# Point mutations in a nanobody against SepF

The target was the cell division protein SepF from Fusobacteriaceae.

Target sequence, possibly a single domain: MVADNNNVDIVFLKPSKFEDCVICAKYIKEDKIVNMNLSQLDDKDSRRVLDYVAGAIFITKADIVNVGNRIFCSVPVNKSFLNETDRESVRDYETEEEIIRG

Starting nanobody (each chain is numbered sequentially): QVQLVESGGGVVQPGRSLRLSCAASGFTFQFFWEGWYRQAPGKQRELVASIAALMGTTNYADSVKGRFTISRDNSKNTMYLQMNSLKPEDTAVYYCARSYLVSGVSISSVDKWGQGTQVTVSS

In silico complex, binder last:
């Protein structure tokens, strides 16, 4: 059964052209979890899509995670996430952590 | 397999320059935040400089602003740290790093580290 757009928490998108970046930004602005599969785009257009949505990411303070294979997931500021791919982090319990946004 | 390999460290006198290189294999830089961290003996690892995945914006620790320049060459899949006007306080092991978090960077979002290269600034 297809859910009502207003009731969905997560949107899966697979842009086929750069101009599809507008729909990506729309759902990010609406505070959805947005999974963007950019695998149909070359590196140049993938970069252009990410640069386009950067404004919405910055304003909404969303996090965007590179999950690999040209797949990027935008997570709204009010949601938590855990990335268990490719763990190799150095952890120091006495280190204060700062996130530098850009 | 994903690897980061630093080079260019050494022993230099105060006021001199060094250029560090970080060669990446198994992935391409342009879809990750990348940065240089350093760790002096007995101190916590600290961010020195970073390049944003989005827009390519650079950020620097206050202690190195105006002296250090981070850059990358995506065609060579290599990141650089130009360190000018080196001071004894810059003595540390320098690590290049990749972050999975496209929208920002923190030490906990680093998912790949290089082996480190020693920089020693002494008379």
């Amino acid at each position: 059964m297809v859910a009502d757009n207003n009731n969905v928490d997560i949107v899966f998108l697979k842009p086929s052209k750069f101009e599809d970046c507008v729909i990506c930004a729309k759902y990010i602005k609406e505070d959805k979890i947005v999974n963007m599969n950019l695998s149909q785009l070359d590196d140049k257009d993938s970069r252009r899509v990410l640069d386009y949505v950067a404004g919405a990411i910055f304003i909404t303070k969303a996090d965007i995670v590179n999950v690999g294979n040209r797949i990027f997931c935008s997570v709204p500021v009010n949601k938590s996430f855990l990335n268990e791919t490719d763990r190799e982090s150095v952890r120091d319990y006495e280190t204060e952590e700062e996130i530098i946004r850009g | 397999q994903v690897q980061l390999v630093e080079s260019g460290g050494g022993v230099v006198q105060p006021g001199r320059s060094l250029r560090l290189s970080c060669a990446a294999s198994g992935f391409t830089f342009q879809f990750f935040w990348e940065g240089w961290y350093r760790q002096a003996p007995g101190k916590q690892r600290e961010l020195v400089a970073s390049i944003a995945a989005l827009m390519g914006t650079t950020n620097y620790a206050d202690s190195v602003k105006g002296r250090f320049t981070i850059s990358r060459d995506n065609s060579k899949n290599t990141m650089y740290l130009q360190m000018n006007s080196l001071k004894p306080e810059d003595t540390a092991v320098y690590y290049c790093a990749r972050s999975y978090l496209v929208s920002g960077v923190s030490i906990s979002s680093v998912d790949k580290w290089g082996q480190g290269t020693q920089v020693t600034v002494s008379s």

All structures and binding effects described here were predicted by computation, and none was measured in an experiment.

## Step 1: D111Y

D111Y was predicted to diminish binding relative to the starting design, the first baseline. The nanobody's Asp111, in CDR3, lay near SepF Asp86. Separating like charges often helps, but the tyrosine variant could not be placed on the target with confidence, so the cause remained unclear. Aspartate was kept.

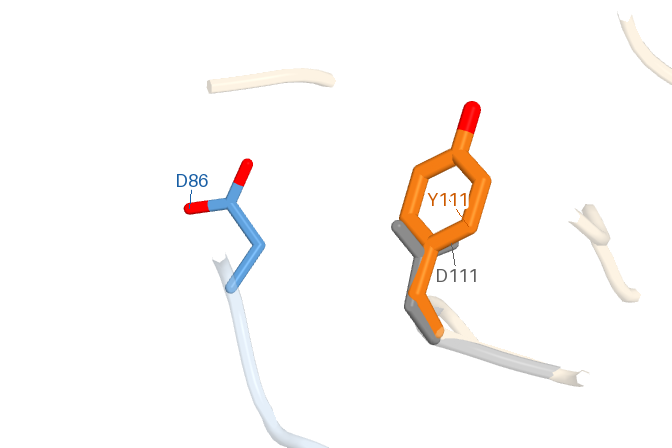
D111Y overlaid on the baseline pose near SepF Asp86, with the old side chain in gray, the new one in orange and target residues in blue. Each close-up shows one of several predicted models, with close polar atoms joined by dashes; a bond that most other predictions lack is treated as absent in the text.

## Step 2: F32L

Predicted affinity fell with F32L, and the baseline stood. Phe32 of CDR1 had rested against SepF Asn66, whereas the leucine variant had no reliable binding mode. A flat ring may cover the asparagine better than a smaller, branched side chain can.

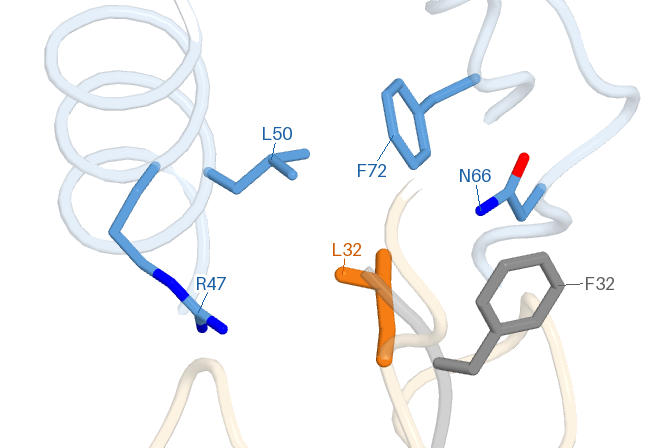
F32L overlaid on the baseline pose, with SepF Arg47, Leu50, Asn66 and Phe72.

## Step 3: V110Q

V110Q was predicted to be deleterious and was dropped. Val110 of CDR3 had no consistent contact with SepF, and the glutamine variant's placement was uncertain. Contacts therefore did not explain the loss, although valine may have helped to shape the loop.

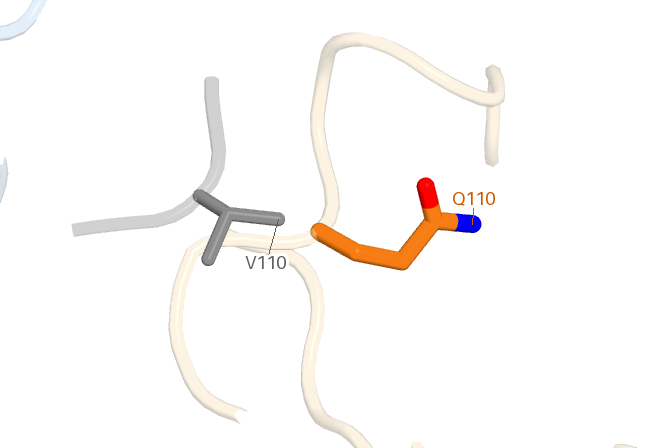
The V110Q site, with no SepF residue close enough to be drawn.

## Step 4: S106H

S106H was predicted to be neutral, leaving the baseline unchanged. In CDR3, Ser106 had hydrogen-bonded to SepF Glu97 and touched Ile99, both in the target's C-terminal tail. Histidine held no lasting contact, and framework Gln44 also lost its packing against SepF Thr95. These particular tail contacts appeared to contribute little.

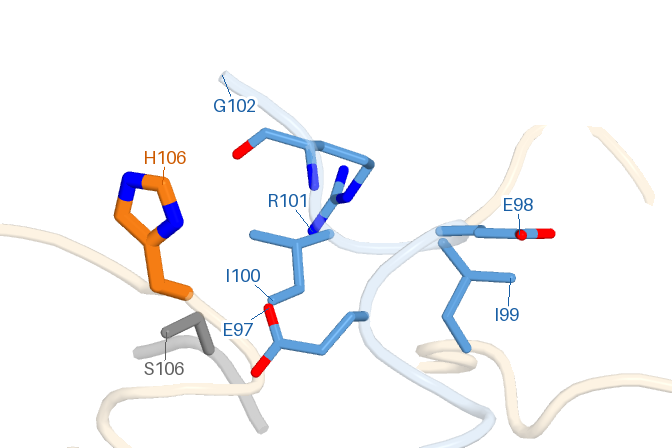
S106H beside the SepF stretch from Glu97 to Gly102.

## Step 5: M55T

M55T left predicted affinity about level and was not adopted. Met55 of CDR2 had lain against SepF Asp51 and made a backbone hydrogen bond to it, while threonine only grazed SepF Arg47 and Gly102. The nanobody's Leu54 gained a backbone hydrogen bond to Arg47, which may have offset the loss.

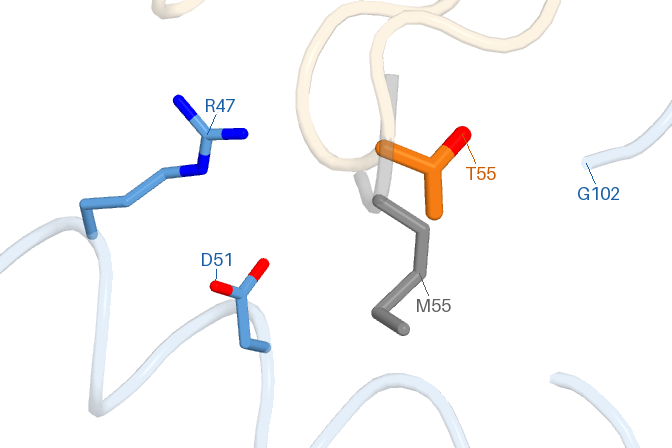
M55T with SepF Arg47, Asp51 and Gly102.

## Step 6: R98S

R98S was predicted to diminish binding, so arginine stayed. Arg98 of CDR3 had formed a salt bridge with SepF Asp86, which a short, uncharged serine cannot reproduce. Losing that pairing was a plausible cause, though the variant yielded no dependable complex to inspect.

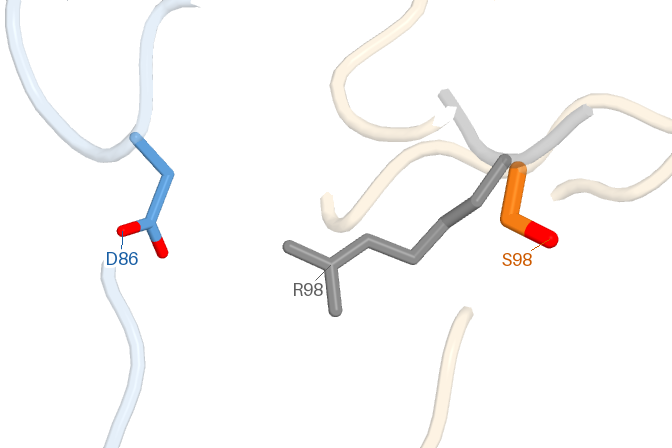
R98S overlaid on the baseline pose near SepF Asp86.

## Step 7: V102L

Predicted affinity rose sharply with V102L, which became the baseline. In CDR3, Val102 had contacted SepF Ile64, Asn66 and Phe72. Leucine preserved the main-chain hydrogen bond with Ile64 but traded packing against that residue for contact with Leu50 on the target's helix. Its extra carbon probably filled the hydrophobic space between helix and strands more fully.

Elsewhere, the nanobody's Gln30 settled against SepF Arg47 and its Ser103 gained a hydrogen bond to SepF Asp63, while its Leu54 lost contact with Leu50.

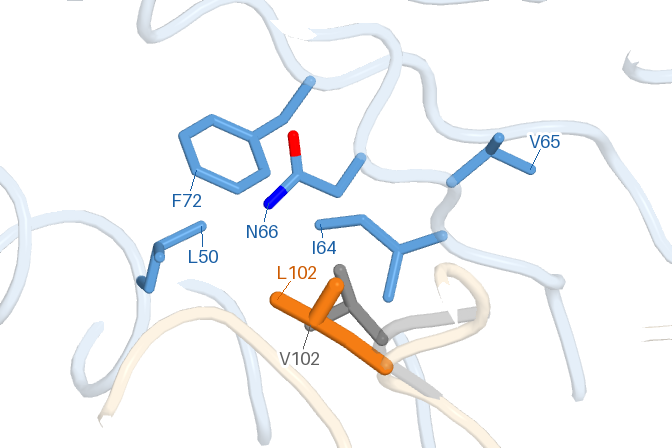
V102L among SepF Leu50, Ile64, Val65, Asn66 and Phe72.

## Step 8: D111N

D111N was predicted to be strongly deleterious and was set aside. Asparagine removed the negative charge near SepF Asp86 with little change in size, yet no trustworthy pose emerged. Since tyrosine had also fared poorly, the nanobody's Asp111 may have served a purpose that its target contacts did not reveal, such as supporting CDR3.

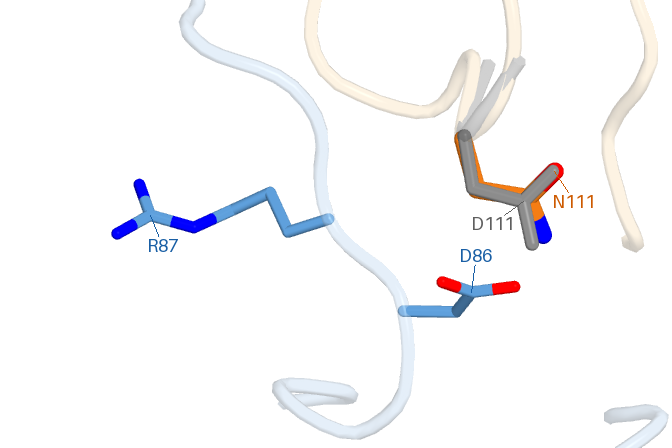
D111N overlaid on the baseline pose, with SepF Asp86 and Arg87.

## Step 9: S106D

With S106D, predicted affinity fell steeply, and serine was retained. The baseline's Ser106 touched SepF Ile99, but the variant's position on the target was unresolved. Histidine had been tolerated here, so the likelier problem was the added negative charge near the target's Glu96, Glu97 and Glu98.

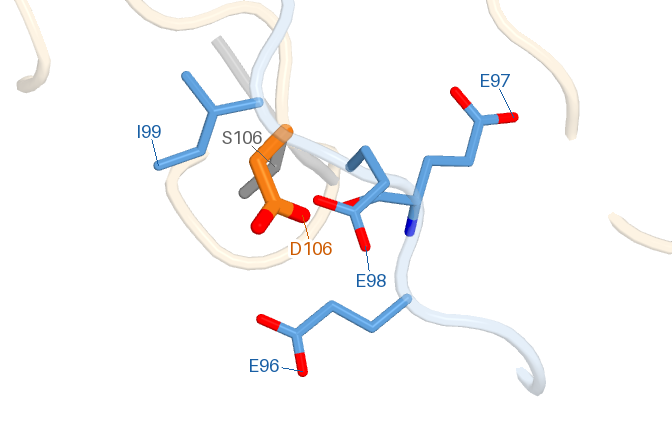
S106D overlaid on the baseline pose beside SepF Glu96, Glu97, Glu98 and Ile99.

## Step 10: W33F

The predicted effect of W33F was neutral, and the baseline held. Trp33 of CDR1 had leaned on the target's last residue, Gly102, whereas phenylalanine found no steady partner. Among other adjustments, the nanobody's Leu102 exchanged packing against SepF Leu50 for Ile64. The tryptophan's contact with the tail seemed dispensable.

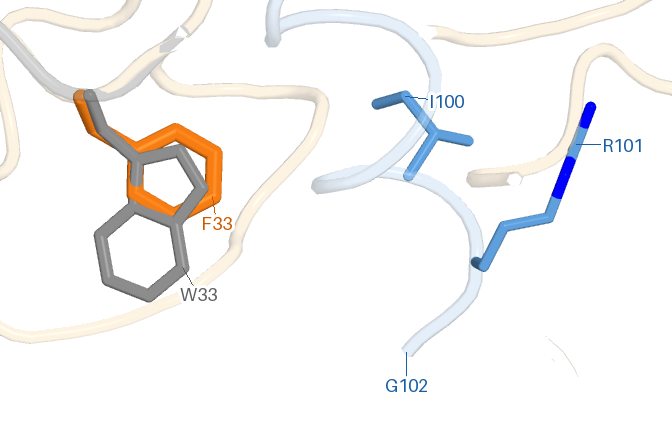
W33F with SepF Ile100, Arg101 and Gly102.

## Step 11: N59D

N59D was predicted to diminish binding and was not kept. Asn59 of CDR2 had touched SepF Ile100, and aspartate did not. The nanobody's Leu54 and Met55 gained helix contacts, but its Phe31 lost SepF Arg47 and its Ser103 lost the bond to SepF Asp63. A new negative charge near the acidic tail may have unsettled the fit.

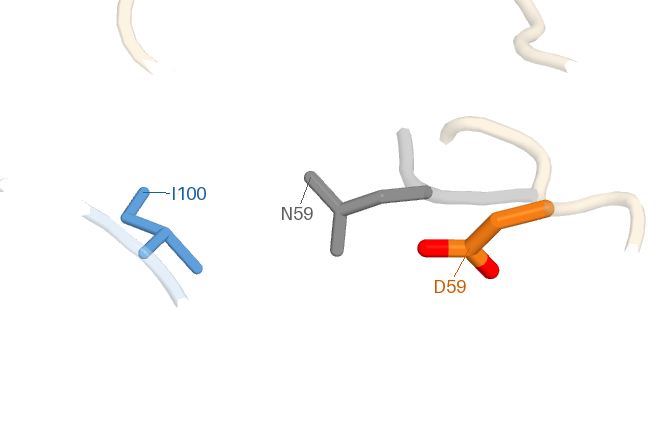
N59D next to SepF Ile100.

## Step 12: G104F

G104F brought a large fall in predicted affinity, so glycine remained. Gly104 of CDR3 had only brushed SepF Ile99, Ile100 and Arg101, and the variant could not be positioned reliably. There may have been no room for a ring, or the loop may have needed glycine's backbone freedom.

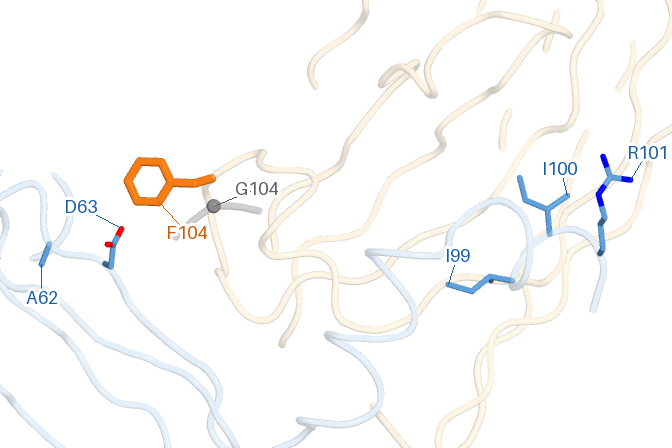
G104F with SepF Ala62, Asp63, Ile99, Ile100 and Arg101.

## Step 13: W33A

W33A was predicted to boost binding greatly, making W33A+V102L the baseline. Alanine gave up the contact with SepF Gly102 and formed no stable replacement, but the nanobody shifted on the target. Its Leu54, Met55 and Leu101 gained contacts with SepF Leu50, Ala54 and Val65, respectively, while its Arg45, Leu54 and Leu101 parted from SepF Tyr93, Phe58 and Asp63.

Phenylalanine had shed the same tail contact without benefit. The gain therefore probably came from removing aromatic bulk, which let neighboring residues sit better.

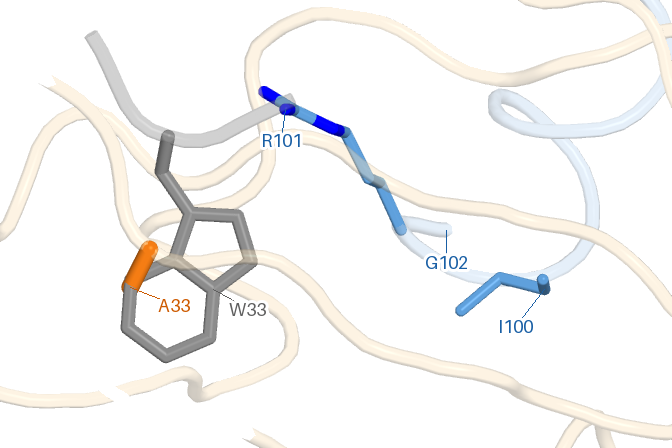
W33A with SepF Ile100, Arg101 and Gly102.

## Step 14: F31L

F31L was predicted to be highly deleterious and was discarded. Phe31 of CDR1 had nestled among SepF Asp43, Ser46, Arg47, Leu50 and Phe72. Leucine kept only the Phe72 contact and the backbone hydrogen bond to SepF Asn66, and the pose moved, adding contacts with the tail. The ring seemed necessary to span helix and strand, and the tail apparently offered no adequate substitute.

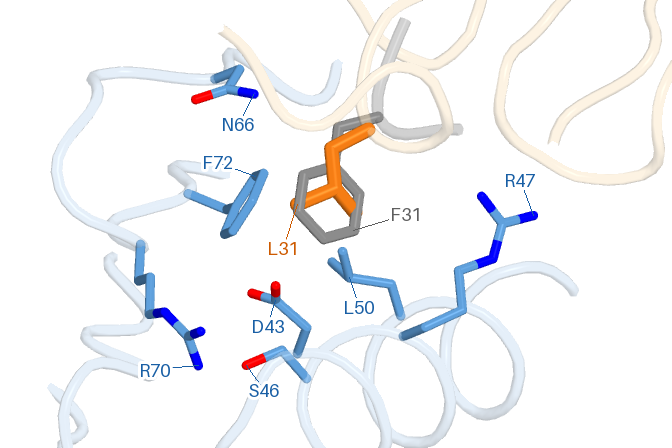
F31L among SepF Asp43, Ser46, Arg47, Leu50, Asn66, Arg70 and Phe72.

## Step 15: Y100F

Predicted affinity fell markedly with Y100F, and tyrosine stayed. At this CDR3 position, both residues lay against SepF Val65 and Asn83 and shared a main-chain hydrogen bond with Asn66. The only contact lost was elsewhere, between the nanobody's Met55 and SepF Phe58. The hydroxyl appeared to matter, but the contacts did not show why.

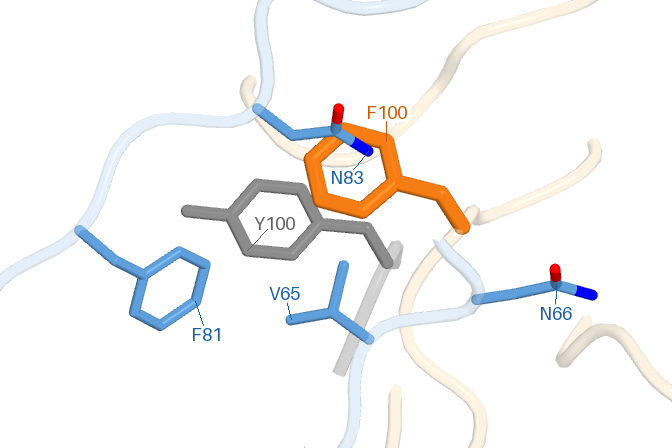
Y100F with SepF Val65, Asn66, Phe81 and Asn83.

## Step 16: S103F

S103F was predicted to be beneficial and joined the baseline. Ser103 of CDR3 had hydrogen-bonded to SepF Asp63. With phenylalanine, the pose shifted and the side chain met SepF Ala54, Ile57 and Ile64. Covering this nonpolar patch between helix and strand probably outweighed the lost bond, which water could replace.

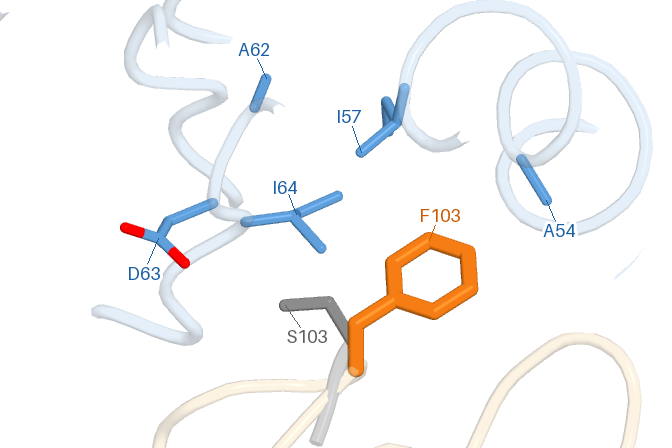
S103F with SepF Ala54, Ile57, Ala62, Asp63 and Ile64.

## Step 17: L102F

L102F was predicted to diminish binding substantially, so leucine was kept. Phenylalanine still reached SepF Leu50, Ile64 and Phe72 and added a backbone hydrogen bond to Asp63, but lost contact with Asn66. The network around SepF Arg47 also rearranged, as backbone bonds from the nanobody's Gln30 and Ala53 gave way to different bonds from its Gln30 and Leu54. The ring may have overfilled a space that valine had underfilled.

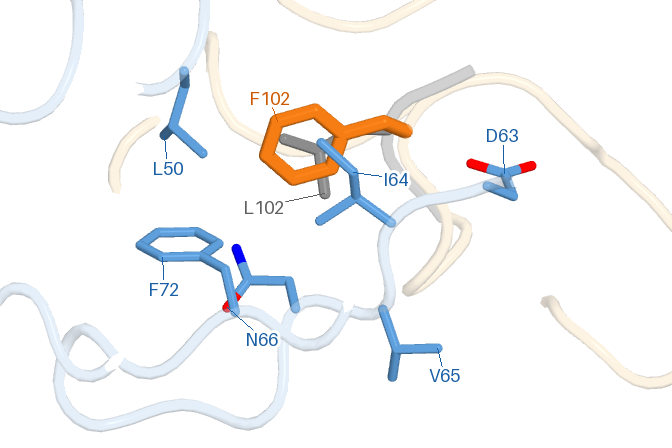
L102F among SepF Leu50, Asp63, Ile64, Val65, Asn66 and Phe72.

## The resulting design

The best design in the series was W33A+V102L+S103F. Its predicted binding was far better than that of the starting nanobody, and its interface was modelled with confidence.

Final sequence: QVQLVESGGGVVQPGRSLRLSCAASGFTFQFFAEGWYRQAPGKQRELVASIAALMGTTNYADSVKGRFTISRDNSKNTMYLQMNSLKPEDTAVYYCARSYLLFGVSISSVDKWGQGTQVTVSS

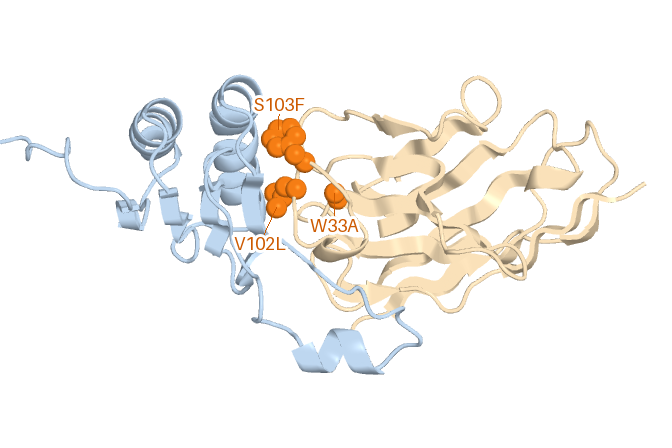
The whole final complex, with SepF in pale blue, the nanobody in pale orange and the W33A+V102L+S103F side chains as orange spheres.

## What the predictions favored against SepF

The predictions favored well-fitted hydrophobic side chains between the target's helix (Leu50, Ala54, Ile57) and strands (Ile64, Phe72). On the nanobody, this meant phenylalanine at 31 and 103 and leucine at 102, with Leu54 and Met55 also lying along the helix. A small residue at 33 seemed to help these contacts form.

Backbone hydrogen bonds framed that core, linking the nanobody's Phe31 and Tyr100 to SepF Asn66, its Leu102 to SepF Ile64, and its Gln30 and Ala53 to SepF Arg47. The predictions also favored keeping the nanobody's Phe32, Arg98, Tyr100, Gly104, Val110 and Asp111, even where contacts gave no clear reason.

The changes to avoid in the binder were leucine in place of the rings at 31 and 32, aromatic bulk at 33, 102 or 104, loss of the hydroxyl at 100, and negative charge at 59 or 106, near the target's acidic tail.